# Mutations in a minibinder against an archaeal exosome protein

Target, an exosome protein from a Candidatus Woesearchaeota archaeon: MKLAHAILITVFAKEEESLAAVKEGLVALLAFDNPENENIMIEQRIATGFNERRISIFSTKLSKERHTFQFIRRLIGLISKKDMARIRKELESRVDEECNFFLRFEKGPWNEGRKLVLTDSGECYHIRMSVAAFPAKREVALAVLRELL

Starting binder, 93 residues: NDDDDEVEVEVEVELPSPNTLEVTILSLKRNGEPLPATAVAQLYSSTHIVIDVTINGEVYVFFFEIDKSKLGTRELERELARQLARMIRRALR

Structure prediction before any mutation:
């Protein structure tokens, strides 16, 4: 059963951070030890920040059913019970009219200790799931997520 | 001067919800000539924003940090609009 059409995972790195360490944190968040073996690409963009500082933005998109399913399953297993309860309580505010579901996890705890900590502010891993809703309506996406989470 | 174009830009920023940032390029002119421009914003968090501005087919990517204590204020929206306008002017010069 397909749960998501696509999942976009994004993290940024400031100039003073190790780009390699941040990229490794993104890879570690994925359900795959070696993304290259799955033909999963990590893309990099450069953004201009405050005082013209360079910001590196790393992202990857999962679109194959096996990839999205494995990522979701692993992510649910990593999320603490407390944070999962919060996600369920806030589900209405986390789904938009285009059936995108949003989650954010603190960058520091993940990069330093592989601990997922739910957040809505600060530096984070940003996850956008295009929920596989049939028909493609927000109410249907919410029903899918209520059964999944 | 011969290495700086005169750029006039007016930007409007609205934050109507925790996951939505709306950016409108109200006008953009380079040496008096209008340039087509659009913006698409993404909230990474309530305090971290990326705005992709497409000007005459070219994409510019800008990254912003905002003070959480100023969320929901009109001053924050005006400050973001001012900063984005400044960054656009610098990118086009």
């Amino acid at each position: 059963m397909k749960l998501a059409h696509a999942i976009l995972i994004t993290v940024f790195a400031k100039e003073e951070e190790s780009l390699a360490a941040v990229k490794e944190g993104l890879v570690a968040l994925l359900a795959f030890d070696n993304p290259e073996n799955e033909n999963i690409m990590i893309e990099q963009r450069i953004a201009t920040g405050f005082n013209e500082r360079r910001i590196s933005i790393f992202s990857t998109k999962l679109s194959k059913e096996r990839h999205t399913f494995q990522f979701i399953r692993r992510l649910i297993g990593l999320i603490s019970k407390k944070d999962m309860a919060r996600i369920r309580k806030e589900l209405e505010s986390r789904v938009d009219e285009e059936c995108n579901f949003f989650l954010r996890f603190e960058k520091g705890p993940w990069n330093e200790g592989r601990k997922l900590v739910l957040t809505d502010s600060g530096e984070c891993y940003h996850i956008r799931m295009s929920v596989a809703a049939f028909p493609a309506k927000r109410e249907v996406a919410l029903a899918v997520l209520r059964e999944l989470l | 001067n011969d290495d700086d174009d005169e750029v006039e830009v007016e930007v409007e920023v609205e934050l109507p919800s925790p996951n939505t940032l709306e950016v409108t390029i109200l006008s953009l002119k380079r040496n008096g000539e209008p340039l087509p421009a659009t913006a698409v914003a993404q909230l990474y968090s309530s305090t971290h924003i990326v705005i992709d501005v497409t000007i005459n087919g070219e994409v510019y990517v800008f990254f912003f940090e905002i003070d959480k204590s100023k969320l929901g204020t009109r001053e924050l929206e005006r400050e973001l609009a001012r900063q984005l306008a400044r960054m656009i002017r610098r990118a086009l010069r």

The site comprised a hydrophobic strand surface around target F12, I55 and I57, exposed backbone at T48, and the D120–E123 loop, bordered by the charged K14, R45, E52 and R104. All structures and binding outcomes were computed rather than measured. Each step mutated the incumbent, the best design up to that point.

## Step 1: F62E and K68L

Binder F62, on strand 5, grazed target A47 and T48, while loop residue K68 brushed target S121. Introduced into the incumbent, F62E and K68L produced a large loss in predicted binding. No reliable complex emerged. Because the original contacts were so light, the charge at 62 may have acted by disturbing the binder's own packing.

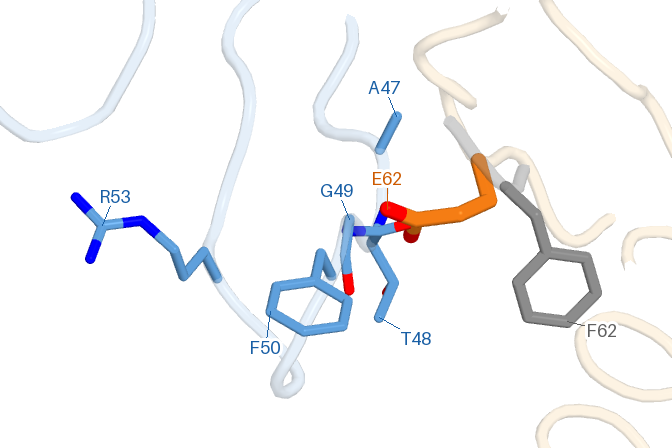
F62E overlaid on the earlier pose near target A47, T48 and F50, with the old side chain gray, the new one orange and target residues blue. Throughout, dashed lines are the polar contacts of just the one model drawn; the text goes by what most predictions agree on, which may be fewer bonds.

## Step 2: L43M and F62N

L43M altered a strand 3 residue whose backbone hydrogen-bonded to target R104 and H126, and F62N replaced the ring near target T48. The pair was a severe downgrade to modelled binding. The binder's placement became uncertain, perhaps because a small, polar asparagine could not support strand 5 as phenylalanine had.

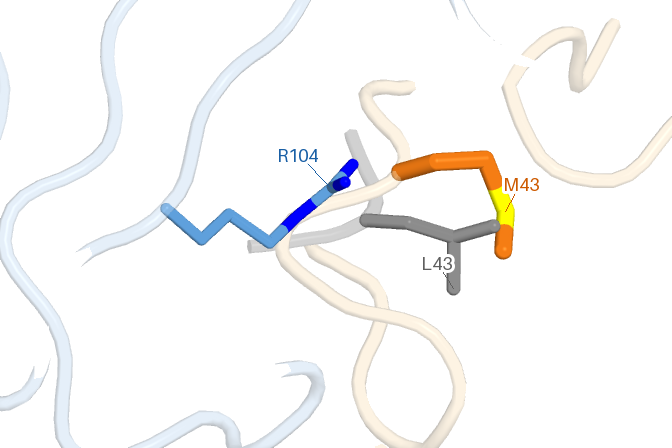
L43M beside target R104.

## Step 3: V50H and F62H

Binder V50 rested against target I57, and F62 skimmed target A47 and T48. When V50H and F62H were introduced, predicted binding declined sharply. No dependable arrangement was found. Burying a polar imidazole against I57 could be costly, although either histidine might have been responsible.

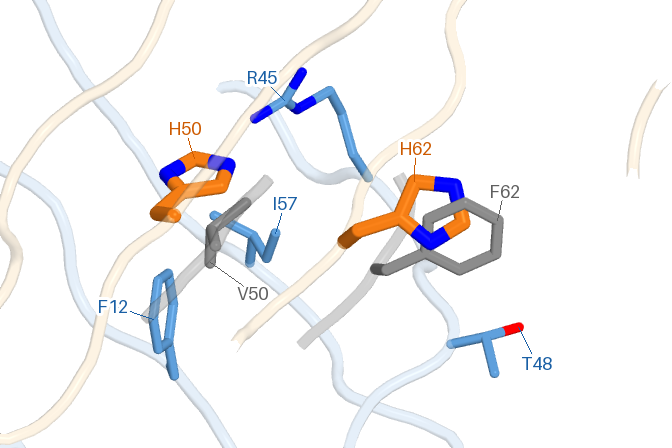
V50H and F62H with target F12, R45, T48 and I57.

## Step 4: D52E and F63K

Binder D52 formed a salt bridge with target R45, while F63 lay against target F12 and I55 and paired its backbone with T48. Together, D52E and F63K produced a large loss in computed binding. The complex could not be placed reliably. Glutamate preserved the charge at 52, so lysine on a hydrophobic patch seemed the likelier cause.

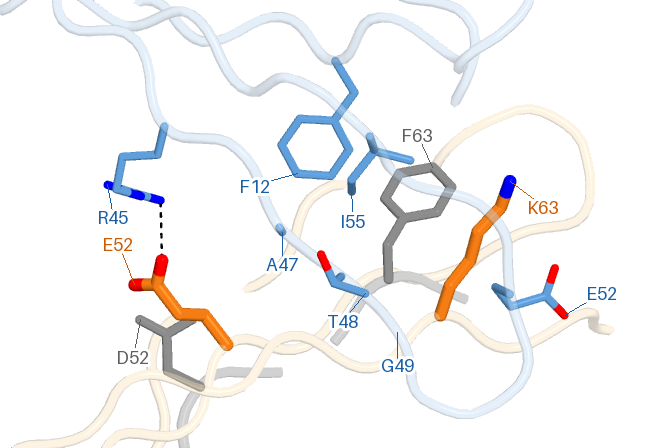
F63K and D52E with target F12, R45, T48 and I55.

## Step 5: N19L and V50K

Binder N19 hydrogen-bonded to target R104 and the S93 backbone and touched F102; binder V50 met target I57. N19L with V50K was a major downgrade to predicted binding. No clear binding mode remained. Leucine cannot make side-chain hydrogen bonds and lysine brings charge to a nonpolar contact, so both plausibly hurt.

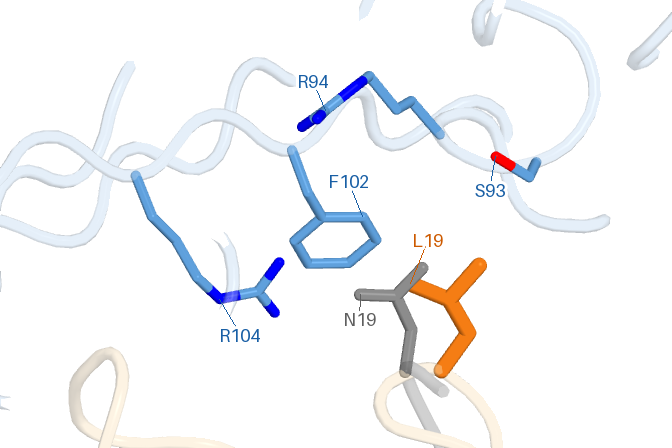
N19L overlaid on the earlier pose, near target S93, R94, F102 and R104.

## Step 6: L43F and F63A

Binder L43 engaged target R104 and H126 through its backbone, and F63 covered target F12 and I55. With L43F and F63A, modelled binding declined. F43 only grazed its partners, and A63 kept the T48 backbone bond without the packing. Binder V50 reached target F12, but E65 lost its salt bridge to target K14. Backbone pairing apparently could not make up for these losses.

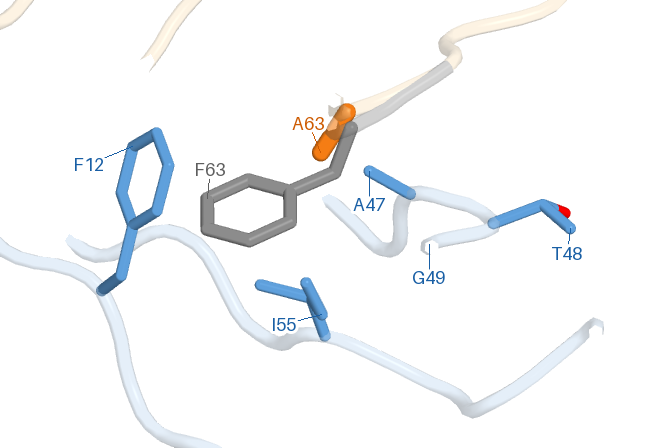
F63A facing target F12, T48 and I55.

## Step 7: L43A and V61F

L43A shortened the residue bonded to target R104 and H126, while V61F enlarged one that touched target A47 and paired with T48. They produced a steep loss in predicted binding. The docking was unresolved. A rigid ring at 61 might have crowded the paired strands, or alanine might have left strand 3 poorly supported.

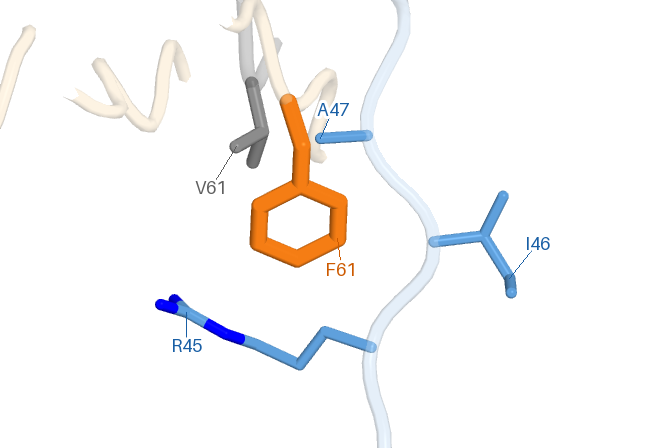
V61F beside target R45, I46 and A47.

## Step 8: F63T and M87Y

Binder F63 contacted target F12 and I55, and helix residue M87 leaned on target T48. F63T with M87Y amounted to a large downgrade in expected binding. No trustworthy complex was obtained. Threonine was probably too small to cover the hydrophobic patch, and the tyrosine's effect could not be separated.

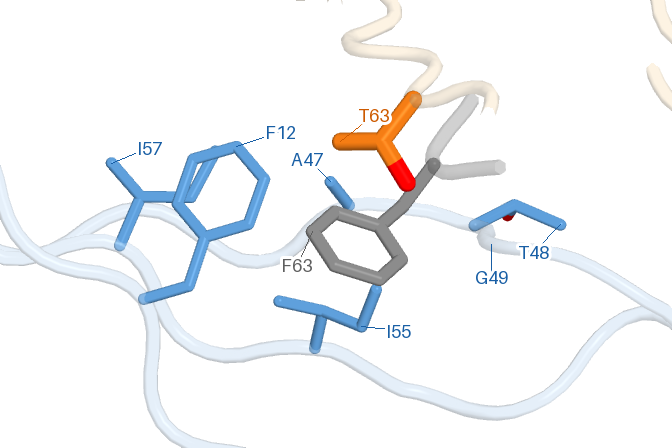
F63T with target F12, T48, I55 and I57.

## Step 9: F63Y and R90H

F63Y added a hydroxyl to the ring against target F12 and I55, and R90H replaced a salt-bridge partner of target E52. When both were introduced, predicted binding held steady. Y63 retained the packing and backbone bond and also met target G49, while H90 hydrogen-bonded to E52. Keeping the ring likely preserved the fit, but neither mutation was adopted.

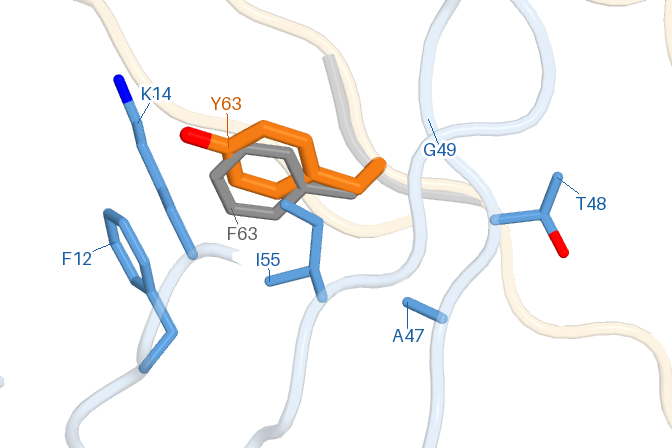
F63Y among target F12, K14, G49 and I55.

## Step 10: V61L and R90I

Binder V61 sat against target A47, and R90 paired with target E52. V61L and R90I produced no net change in computed binding. L61 extended its packing to target R45 and I46, whereas I90 gave up the salt bridge. These effects may have cancelled, or both may have been small.

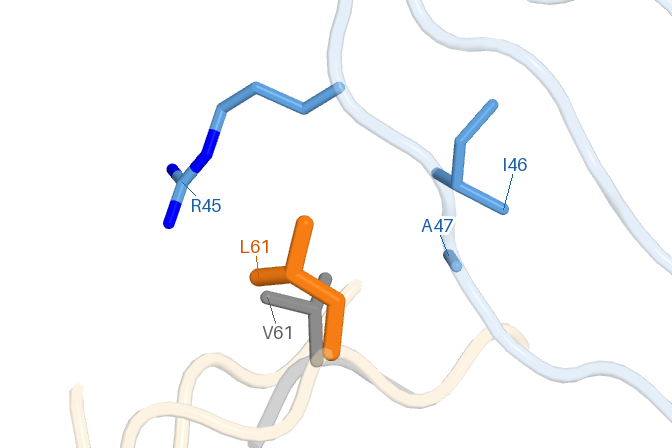
V61L along target R45, I46 and A47.

## Step 11: Y44F and T47G

Binder Y44 nestled among target T10, F12, I57 and H126, and T47 hydrogen-bonded to the target G122 backbone. Y44F with T47G was a heavy downgrade to predicted binding. The binder had no well-defined position. Losing either hydroxyl, or loosening the loop with glycine, could have been the cause. The starting design remained the incumbent.

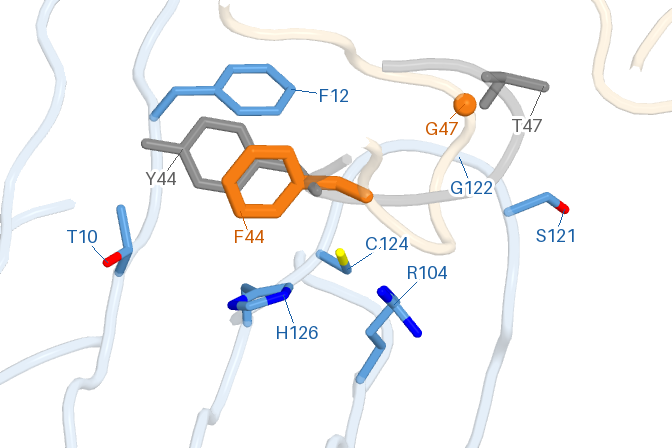
Y44F and T47G overlaid on the earlier pose, near target T10, F12, G122 and H126.

## Step 12: V61T and K68R

Binder V61 contacted target A47 and T48, while K68 scarcely reached target S121. When V61T and K68R were introduced, predicted binding improved, and both were carried forward. T61 kept valine's contacts, and R68 had no persistent partner, so the contacts did not explain the gain. Threonine, similarly branched but more polar, may have suited the neighborhood of target R45.

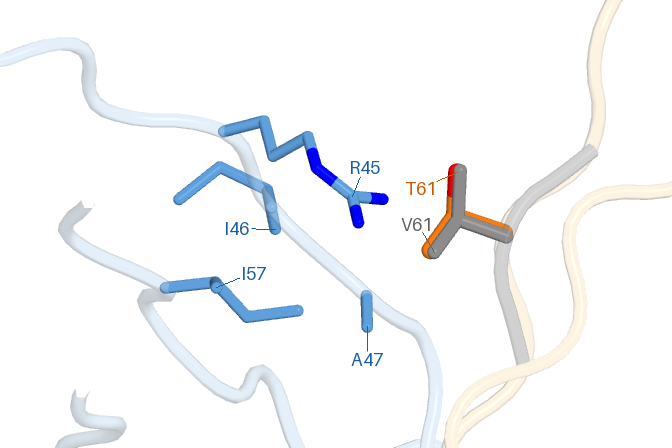
V61T near target R45, I46, A47 and I57.

## Step 13: S46A and H48Q

Binder S46 hydrogen-bonded to target D120, while H48 touched target F12 and E123 and bonded to G122. In the new incumbent, S46A and H48Q produced no net change in modelled binding and were not kept. A46 retained only the backbone bond to D120 but added packing against target S121; Q48 contacted only F12. The binder's L43 and Y44 lost target H126 and I57, respectively, while its V50 gained F12. New packing may have offset the losses.

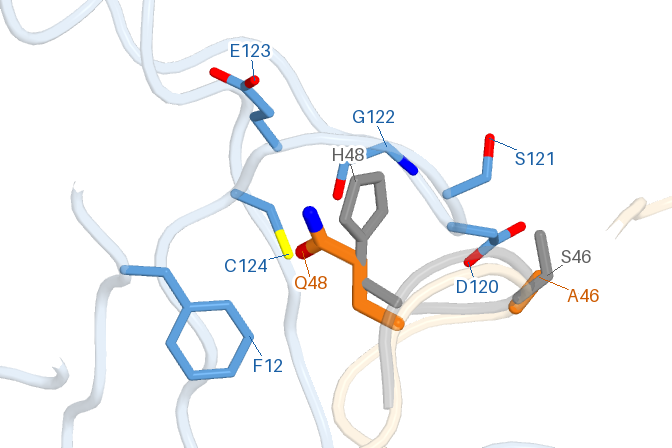
H48Q and S46A by target F12 and D120–C124.

## Step 14: H48Q and R90K

Binder H48 spanned target F12, G122 and E123, and R90 packed and ion-paired with target E52. H48Q with R90K was neutral for predicted binding, leaving the incumbent unchanged. K90 preserved both E52 interactions, consistent with its retained charge. Q48 again touched only F12, and binder V50 gained target F12 as Y44 lost I57, suggesting compensatory repacking.

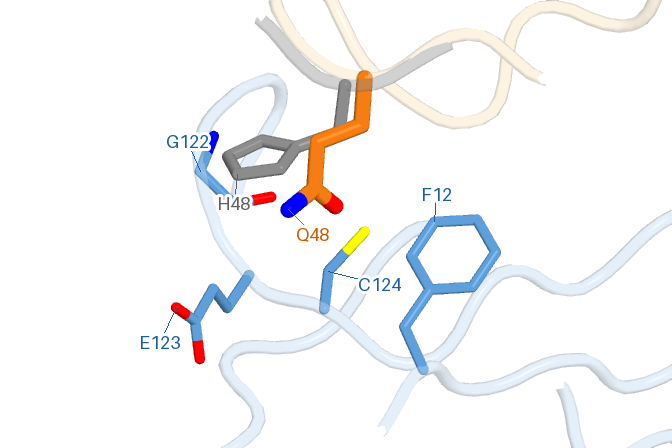
H48Q beside target F12, G122 and E123.

## Step 15: R68V and M87F

Binder R68 lacked a stable target contact, and M87 rested on target T48. With R68V and M87F, predicted binding improved greatly, and both were retained. V68 remained unengaged, while F87 covered target T48 and G49. Binder R93 gained a salt bridge to target E52, although L43 lost its bond to H126. A flat ring plausibly suited the backbone exposed at glycine, but neither mutation was tested alone.

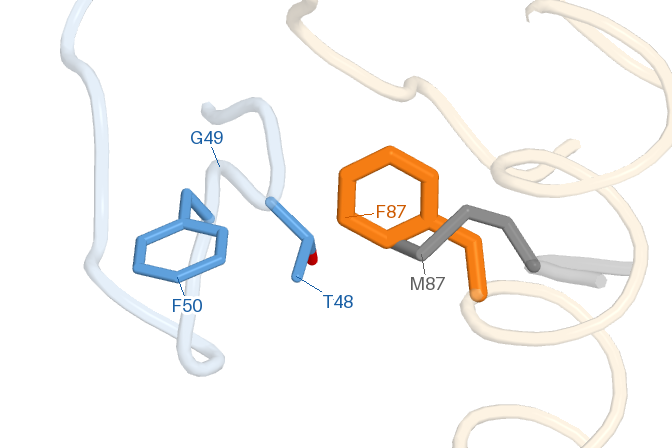
M87F against target T48, G49 and F50.

## Step 16: L43W and F63T

Binder L43 bonded to target R104, and F63 lay across target F12, G49 and I55. L43W and F63T produced a large loss in predicted binding. The W43 backbone bonded to H126 instead, and T63 added a hydrogen bond to T48 but packed only against F12. Binder T20 and V50 found new packing, yet the binder–target H48–G122 hydrogen bond, V50–I57 contact and E65–K14 salt bridge disappeared. Ring loss at 63 probably contributed, although tryptophan's bulk may also have mattered.

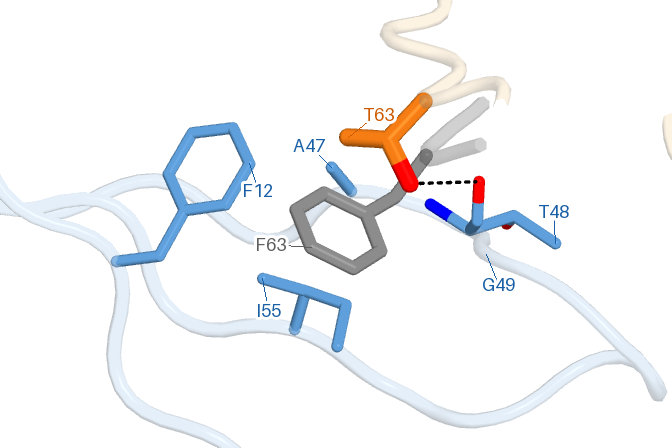
F63T near target F12, T48, G49 and I55.

## Final design: V61T, K68V and M87F

The best design came from step 15 and was predicted to bind far better than the start.

Final sequence: NDDDDEVEVEVEVELPSPNTLEVTILSLKRNGEPLPATAVAQLYSSTHIVIDVTINGEVYTFFFEIDVSKLGTRELERELARQLARFIRRALR

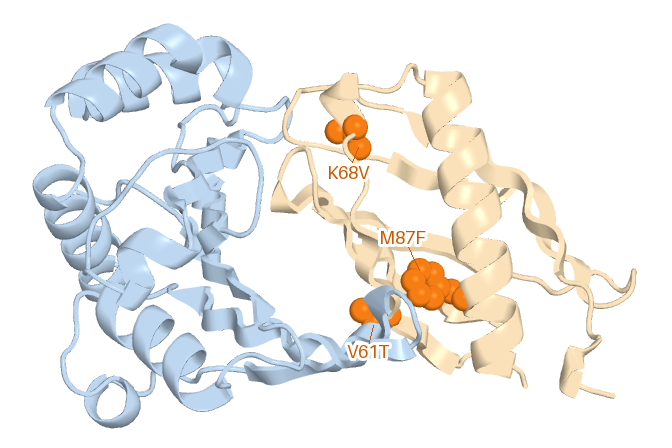
The final complex, with the target pale blue, the binder pale orange and side chains that differ from the start as orange spheres.

The predictions favored a binder that paired its backbone at 61 and 63 with target T48 and covered the target's F12 patch with Y44 and an aromatic residue at 63, either phenylalanine or tyrosine. The best design combined phenylalanine at 87, over target T48 and G49, with threonine at 61, which hydrogen-bonded to target R45 in the final model. It retained nonpolar L43, V50 and F62, hydrogen-bonding N19 and T47, and acidic D52 and E65 opposite target R45 and K14. Binder positions 46, 48, 68 and 90 tolerated some variation.

The predictions disfavored small or charged residues at 63, polar replacements at 50 or 62, and the pairs that altered 19, 43, 44 or 47 or placed a ring at 61. Because every step changed two residues, these preferences for individual positions remained inferences.